Editing a nanobody against an Ig-like domain from Panagrolaimus

The target was an Ig-like domain-containing protein from the roundworm Panagrolaimus, and the sequence shown may be just one domain of it. The binder was a nanobody, changed by one or two residues at a time. Whether an edit helped or hurt was computed, from a structure prediction model's scoring of the modelled interface; nothing here was measured. Each mutant was compared with the reference, meaning the best design up to that point. Residues are numbered sequentially along each chain, not by an antibody scheme.

Target sequence: MVPLQDKRALIGQNVQLECQIEGHPDPVIKWLKDGHNVTSCPDYEMTQNGKKHALVIRTAQGADCGRFTIQAMNAAGIKQSTCMLIVAPAPTPIPGGSMSIS
Starting nanobody: QVKLEESGGGLVQAGRSLRLSCAASEHLSSLNWMGWFRQAPGKERESVAVIDTDSGGASYADSVKGRFTISRDNAKKTLYLQMNSLKPEDTAVYYCAATSYLSTEWHSWGQGTQVTVSS

Computed backbone of the complex, before any changes:
Amino acid sequence: MVPLQDKRALIGQNVQLECQIEGHPDPVIKWLKDGHNVTSCPDYEMTQNGKKHALVIRTAQGADCGRFTIQAMNAAGIKQSTCMLIVAPAPTPIPGGSMSIS
Amino acid sequence: QVKLEESGGGLVQAGRSLRLSCAASEHLSSLNWMGWFRQAPGKERESVAVIDTDSGGASYADSVKGRFTISRDNAKKTLYLQMNSLKPEDTAVYYCAATSYLSTEWHSWGQGTQVTVSS
């Protein structure tokens, strides 16, 4: 398993939380946010390409901050990986300025 | 703190079927993953079948795939194991188990029910 990594993003950005998971038998996958199942949440797109699993947030919002966990379960066992997503406002532009010096 | 109680075990001839039940003291939605395990005399406890209580997605040990089916009934707070085409090597004590969210450990276990398959 290649684990999830913590991520920082700005409001409005596309965010992809990804990991790699191997298992025999092929595992059952579940995504949690702050301990709550979000696998069916329409705002989050879950993708799989071979071993690569990702949760995609097209337009990140402040409410998307939190701990994201992927769990993989098969008859051999249960594994999980957790990361923190922080979504912050974009930096404020220089107010009132119409003049640039460069 | 969840209590799990198995039933449905017994003595059965090879080739026949049994259905095991596991009654839970809580709604299954609070029990993230559930499963059936077994332990034969002189052997380590092994996983038989596991299920996502939310989606119903399941995984099976190779030795039972195609013969056993795990299922759940959330309204009845019950986990099932349908065991078809039983073989003498299926003889074991069968245990129901559950996790909680954010756990990778099977921390709730039933007392077990004996299944004996005679040839």

In the starting model, the nanobody sat on strands and loops of the target. In its first binding loop (CDR1), Asn32 hydrogen-bonded to the target's Lys30 and Gln71, while Trp33 lay over Val28, Lys30, Gln71, Met73 and Ile78. In CDR2, Asp52 and Asp54 formed salt bridges with Lys30, and Val50 rested on Met73 and Asn74. Ser47, in the framework, and Ser59, in CDR2, hydrogen-bonded to the backbone of Ala75. In CDR3, Tyr101 and Leu102 covered Leu32, and Thr104 and Trp106 met Ile78.

The first mutant carried p.Gly57Ser, in CDR2. The way I see it, the edit was a non-event for predicted binding, and the reference stayed as it was. Gly57 had only grazed the target's Val28 and Met73; Ser57 rested more firmly on Val28. This small side chain probably added too little contact to matter.

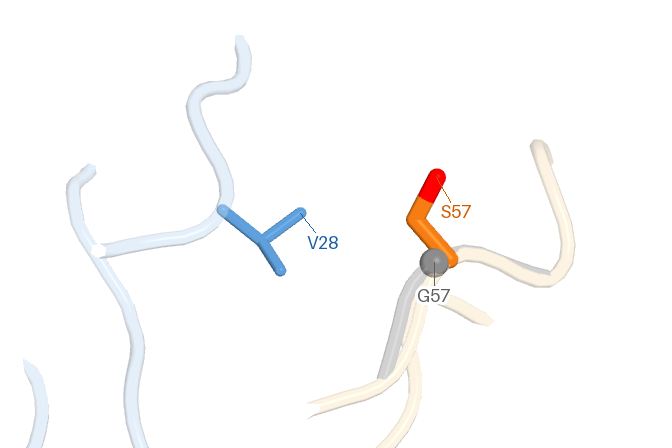
Close-up of p.Gly57Ser near the target's Val28, with the old side chain in gray, the new one in orange and the target in blue. Throughout, dashed lines are the polar contacts of just the one model drawn; the discussion ignores those that don't recur across predictions.

The next mutant combined p.Leu102Gly and p.Trp106Tyr, both in CDR3. Following these edits, predicted binding to the target was enhanced, and the mutant became the reference. Leu102 had packed against Leu32, Gly35 and Thr69, with a backbone hydrogen bond to Gln80; Gly102 merely skimmed Leu32, Gln71 and Gln80. Tyr106 kept the contact with Ile78. Contacts were lost overall, so they don't explain the gain, nor can it be assigned to either edit.

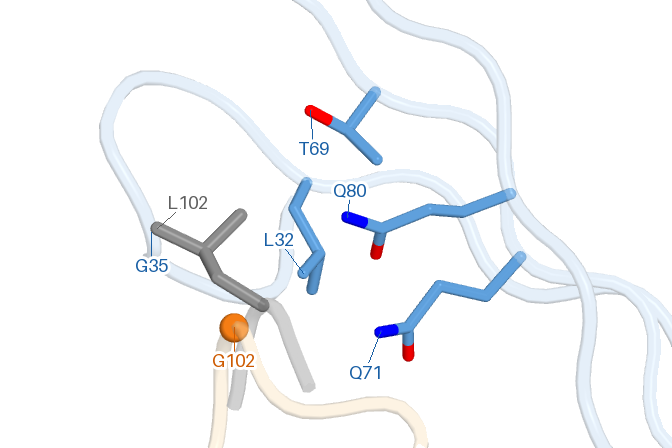
Close-up of p.Leu102Gly with the target's Leu32, Gly35, Thr69, Gln71 and Gln80.

Then came p.Asp52Thr in CDR2 with p.Gly102Thr in CDR3. In this mutant, the binder's predicted hold on the target was far weaker, and the reference was kept. Asp52 had formed a salt bridge with the target's Lys30, and Gly102 had made only glancing contacts. The model could not place either threonine reliably. Threonine has no charge to offer Lys30, which may have contributed, though the edit at 102 could share the blame.

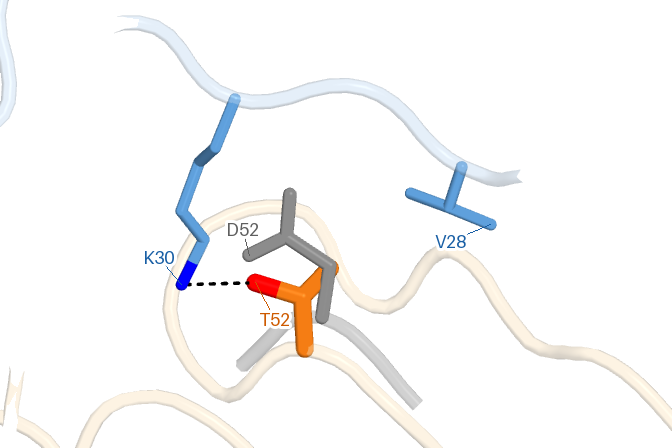
Close-up of p.Asp52Thr with the target's Val28 and Lys30.

The following mutant paired p.Asn32Tyr in CDR1 with p.Val50Leu in CDR2. With both adopted, the binder was predicted to bind the target much more loosely, so the reference held. Asn32 had hydrogen-bonded to Lys30 and Gln71, whereas Tyr32 only brushed Lys30. Leu50 kept Met73 but exchanged Asn74 for Ala75. Nearby, Leu31 gained contact with Asn37, and Tyr101 traded its packing on Leu32 for a hydrogen bond to the backbone of Gly35. Asp54 also lost its salt bridge with Lys30, a likely part of the cost, whichever edit caused it.

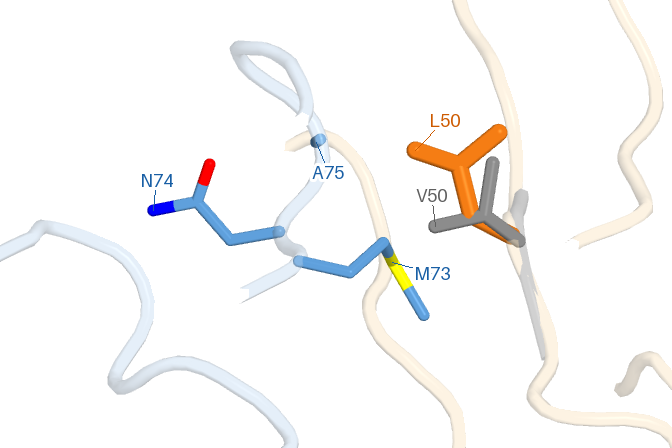
Close-up of p.Val50Leu with the target's Met73, Asn74 and Ala75.

p.Trp33Tyr, in CDR1, was tried alone. With this edit in place, the reference was predicted to be outperformed, and the mutant replaced it. Trp33 had packed on Val28, Lys30, Met73 and Ile78 and hydrogen-bonded to Gln71. Tyr33 gave up Val28 but kept the rest, and packed on Gln71 too. Gly102 gained a backbone hydrogen bond to Gln71, while Tyr101 lost its packing on Leu32. Tyrosine's smaller ring, still with a polar group, may simply have suited this mixed surface better.

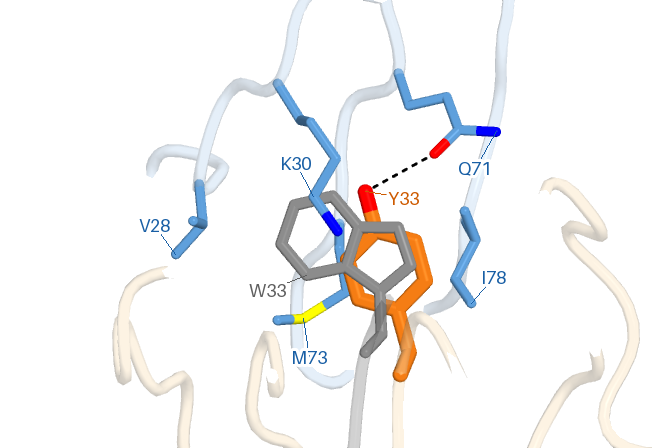
Close-up of p.Trp33Tyr with the target's Val28, Lys30, Gln71, Met73 and Ile78.

Another single edit, p.Tyr106Glu, fell in CDR3. The way I see it, this was a heavy loss for predicted binding, and the reference was retained. Tyr106 had packed on the target's Ile78, but Glu106 had no dependable position in the model. A negative charge is probably a poor partner for that greasy side chain.

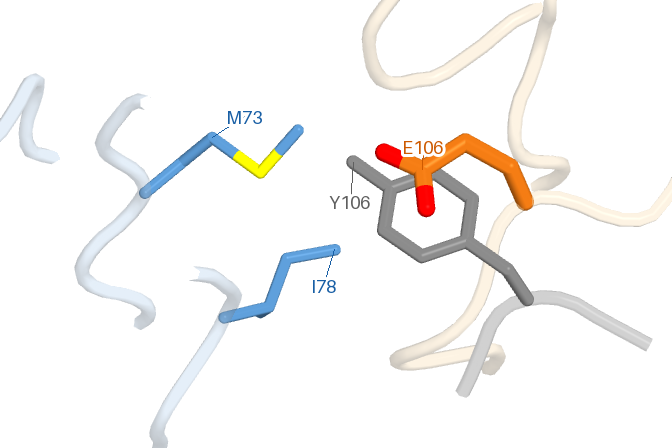
Close-up of p.Tyr106Glu with the target's Met73 and Ile78.

Next, p.Tyr33Phe in CDR1 was joined by p.Asp52Trp in CDR2. Following these edits, predicted binding to the target was sharply reduced, and the reference stood. Phe33 still met Met73 and Ile78 but lost Lys30 and Gln71, including the hydrogen bond. Trp52 packed on Val28, Lys30, Gln71 and Met73 and hydrogen-bonded to the backbone of Val28, yet the salt bridge was gone. Asp62 gained a hydrogen bond to His24; Ser59, Gly102 and Tyr106 lost contacts with Ala75, Gln71 and Ile78 respectively. The new packing probably did not make up for the lost polar and charged contacts.

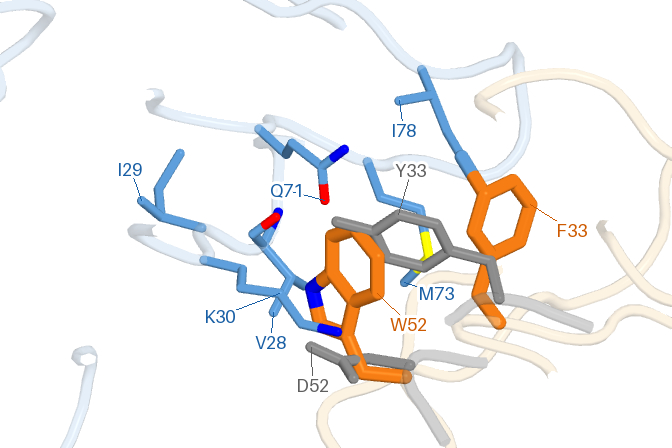
Close-up of p.Asp52Trp and p.Tyr33Phe with the target's Val28, Ile29, Lys30, Gln71, Met73 and Ile78.

A further mutant held p.Tyr33Gln in CDR1 and p.Gly57Leu in CDR2. In it, the binder's predicted hold on the target was far weaker, so the reference did not change. Gln33 still touched Met73 and Ile78 but lost Lys30 and its hydrogen bond to Gln71. Leu57 packed on Val28, and Gly102 lost its backbone hydrogen bond to Gln71. Losing the aromatic ring at 33 may have hurt, although the edits were not separated.

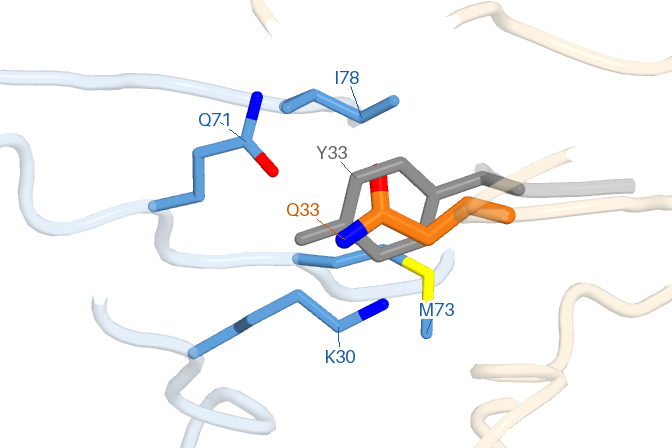
Close-up of p.Tyr33Gln with the target's Lys30, Gln71, Met73 and Ile78.

p.Asn32Gly in CDR1 was then combined with p.His107Ser in CDR3. With both adopted, the binder was predicted to bind the target more tightly, and this mutant became the reference. Asn32's side chain had hydrogen-bonded to Lys30 and Gln71; Gly32 reached Lys30 through a backbone hydrogen bond instead. Position 107 had no steady contact with the target before or after. The contacts do not account for the gain, and either edit could be behind it.

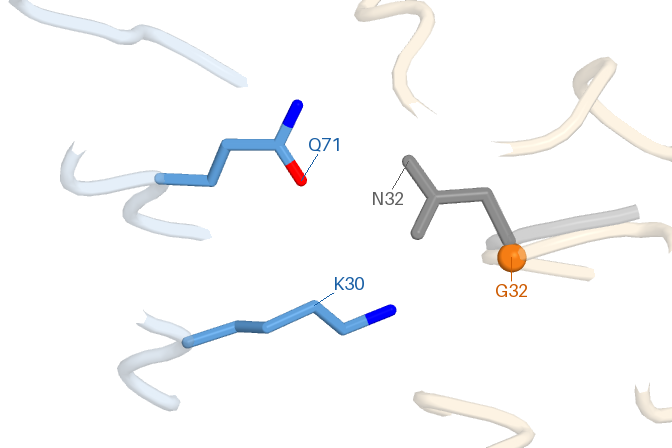
Close-up of p.Asn32Gly with the target's Lys30 and Gln71.

After that came p.Tyr33Trp in CDR1 with p.Thr104Gly in CDR3. Against this pair, the reference was predicted to be by far the better binder, and it stayed. Tyr33 had covered Lys30, Gln71, Met73 and Ile78, and Thr104 had packed on Ile78 and Gln80. Neither replacement was placed with confidence, so the model offers no clear contact-based reason.

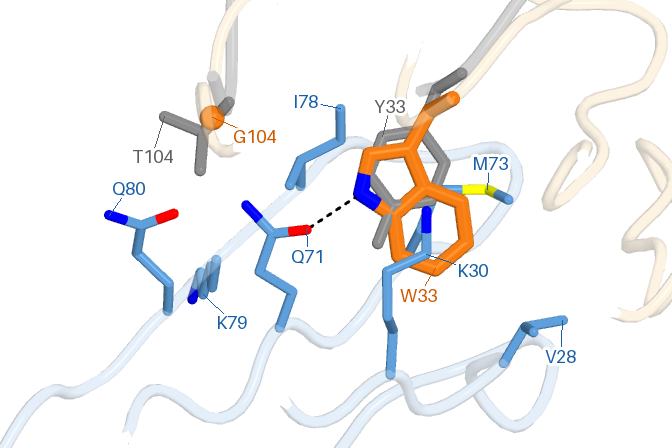
Close-up of p.Tyr33Trp and p.Thr104Gly with the target's Val28, Lys30, Gln71, Met73, Ile78, Lys79 and Gln80.

p.Tyr33Ser in CDR1 was paired with p.Asp54Thr in CDR2. The way I see it, the pair was a heavy loss for predicted binding, and the reference remained. Ser33 just skimmed Met73 and Ile78. Asp54 had held Lys30 by a salt bridge and Asn37 by a hydrogen bond; Thr54 only grazed Asn37. A new hydrogen bond from Tyr101 to the backbone of Asn37 probably could not offset the loss of both a ring and a charge.

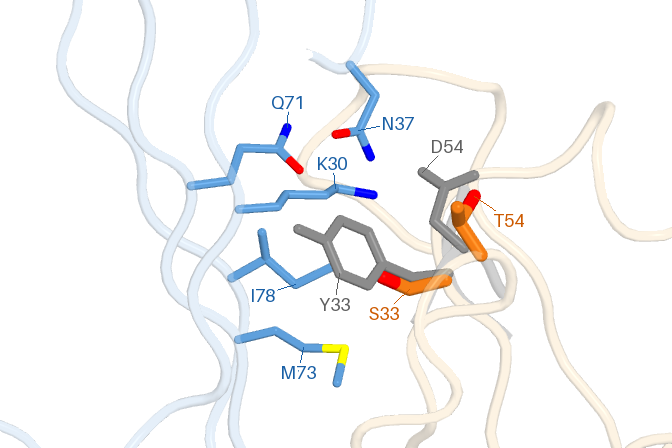
Close-up of p.Tyr33Ser and p.Asp54Thr with the target's Lys30, Asn37, Gln71, Met73 and Ile78.

p.Tyr33Trp was also tested by itself. Following this edit, predicted binding to the target was sharply reduced, and the reference was kept. Trp33 held every contact of Tyr33, including the hydrogen bond to Gln71, and added Val28, while Asp54 lost its packing on Lys30. The contact list hardly explains so large a drop. It does show that tryptophan at 33 was costly without any change at Thr104.

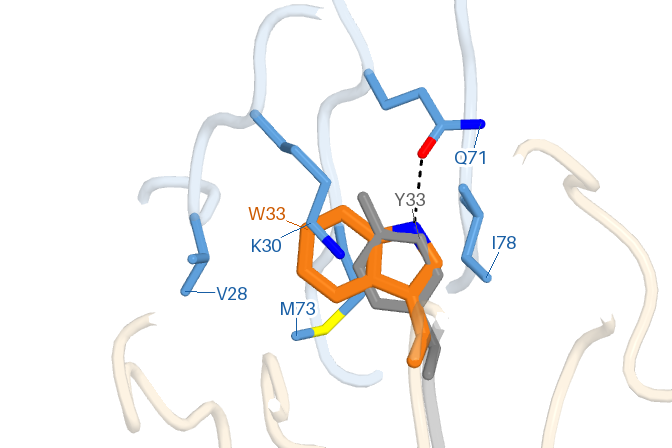
Close-up of p.Tyr33Trp with the target's Val28, Lys30, Gln71, Met73 and Ile78.

Two CDR3 edits followed together, p.Thr104Val and p.Tyr106Phe. In this mutant, the binder's predicted hold on the target was essentially unchanged, and the reference was not replaced. Val104 kept Ile78 and Gln80 and added Gln71; Phe106 still packed on Ile78. Both swaps preserved nonpolar contact with Ile78, which probably explains why little changed.

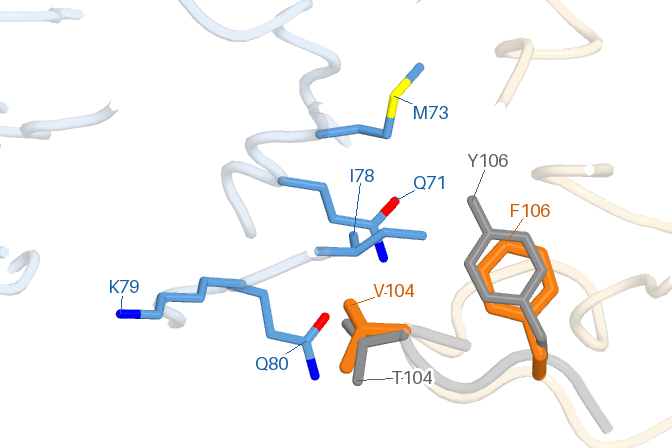
Close-up of p.Thr104Val and p.Tyr106Phe with the target's Gln71, Met73, Ile78, Lys79 and Gln80.

The next pair was p.Val50Thr in CDR2 and p.Ser103Ile in CDR3. With both adopted, the binder was predicted to bind the target about as before, so the reference carried on. Thr50 stayed on Met73 and exchanged its packing on Asn74 for a hydrogen bond to that residue's backbone, plausibly an even trade. Residue 103 grazed Gln71 either way.

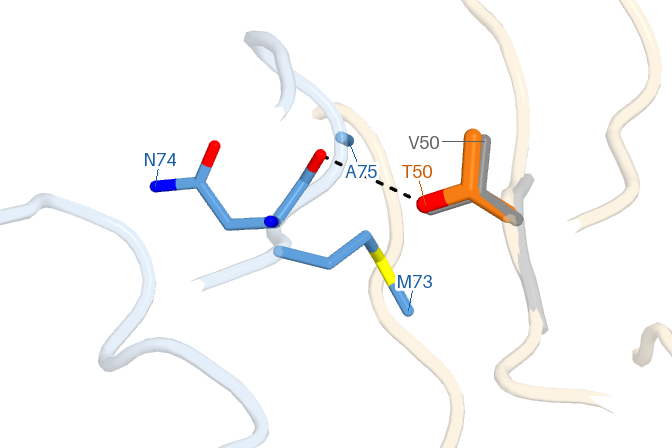
Close-up of p.Val50Thr with the target's Met73, Asn74 and Ala75.

p.Gly57Pro in CDR2 was matched with p.Gly102Ser in CDR3. Against this mutant, the reference was predicted to be much the better binder, and it stayed. Pro57 packed on Val28, and Ser102 kept the backbone hydrogen bond to Gln71. Only Asp54's packing on Lys30 was lost, too little to explain the size of the drop.

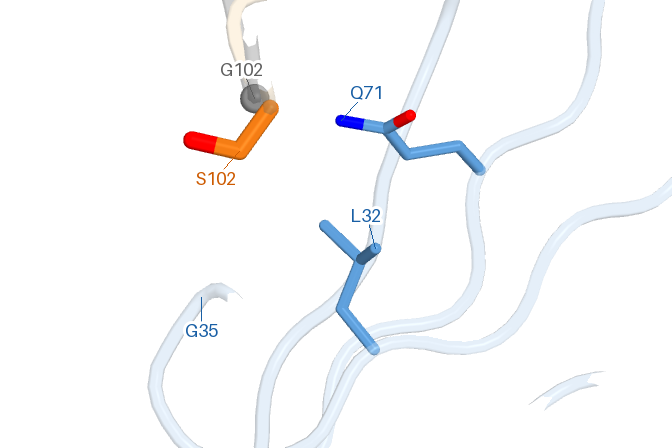
Close-up of p.Gly102Ser with the target's Leu32, Gly35 and Gln71.

p.Tyr33Ser returned, now with p.Gly102Ala in CDR3. The way I see it, this was another heavy loss for predicted binding, and the reference was unchanged. Ser33 again only brushed Met73 and Ile78, while Ala102 kept its backbone hydrogen bond to Gln71. Tyr101 gained a hydrogen bond to the backbone of Asn37, and Asp54 lost its packing on Lys30. Serine is probably too small to fill the tyrosine's place.

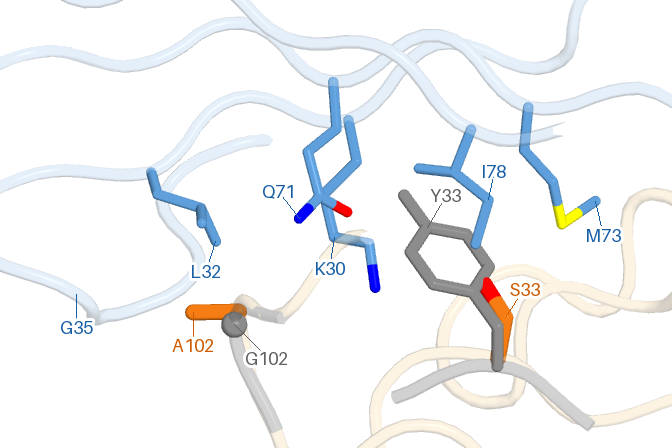
Close-up of p.Tyr33Ser and p.Gly102Ala with the target's Lys30, Leu32, Gly35, Gln71, Met73 and Ile78.

Another mutant joined p.Tyr33Asn in CDR1 to p.Ser55Asp in CDR2. Following these edits, predicted binding to the target was reduced, and the reference held. Asn33 kept the hydrogen bond to Gln71 and the contact with Ile78 but lost Lys30 and Met73. Residue 55 skimmed Val28 before and after. The backbone hydrogen bond to Gln71 moved from Gly102 to Ser103, and Thr104 gained Lys79. The missing ring probably mattered here, too.

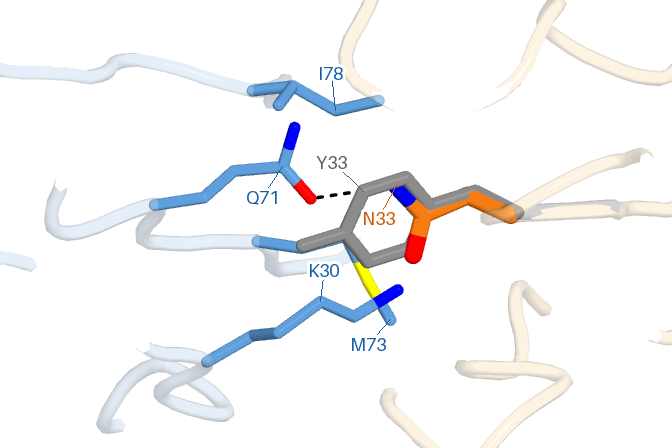
Close-up of p.Tyr33Asn with the target's Lys30, Gln71, Met73 and Ile78.

No later mutant displaced the one with p.Asn32Gly and p.His107Ser, so it was the overall best. It also carried p.Trp33Tyr, p.Leu102Gly and p.Trp106Tyr, and was predicted to bind far better than the starting design.

Final nanobody: QVKLEESGGGLVQAGRSLRLSCAASEHLSSLGYMGWFRQAPGKERESVAVIDTDSGGASYADSVKGRFTISRDNAKKTLYLQMNSLKPEDTAVYYCAATSYGSTEYSSWGQGTQVTVSS

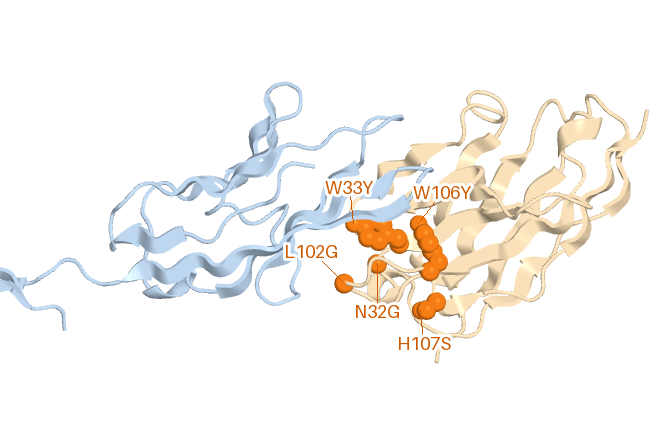
The whole final complex, with the target in pale blue, the binder in pale orange and the side chains that differ from the start as orange spheres.

What did this target want from a binder? The predictions favored tyrosine at position 33, where a ring meets Met73 and Ile78 and a polar group reaches Gln71. Tryptophan there was worse on its own evidence; phenylalanine, glutamine, serine and asparagine all appeared in losing pairs. Acids at 52 and 54 suited the positive Lys30, and every mutant that replaced one fared far worse, though always alongside a second edit. Position 106 called for an aromatic residue against Ile78: tyrosine served well, phenylalanine seemed tolerated, and glutamate alone was very costly. Position 104 accepted valine as well as threonine, and 50 accepted threonine as well as valine.

Glycine at 32 and 102 came in with winning pairs, and bulkier residues at either site appeared only in losing ones, so keeping both glycines is a sensible but unproven choice. At 57, serine changed nothing, while leucine and proline featured in heavy losses whose cause was not isolated. Above all, the predictions favored keeping the charges facing Lys30 and the tyrosine at 33, and warned against assuming that more contact means better binding.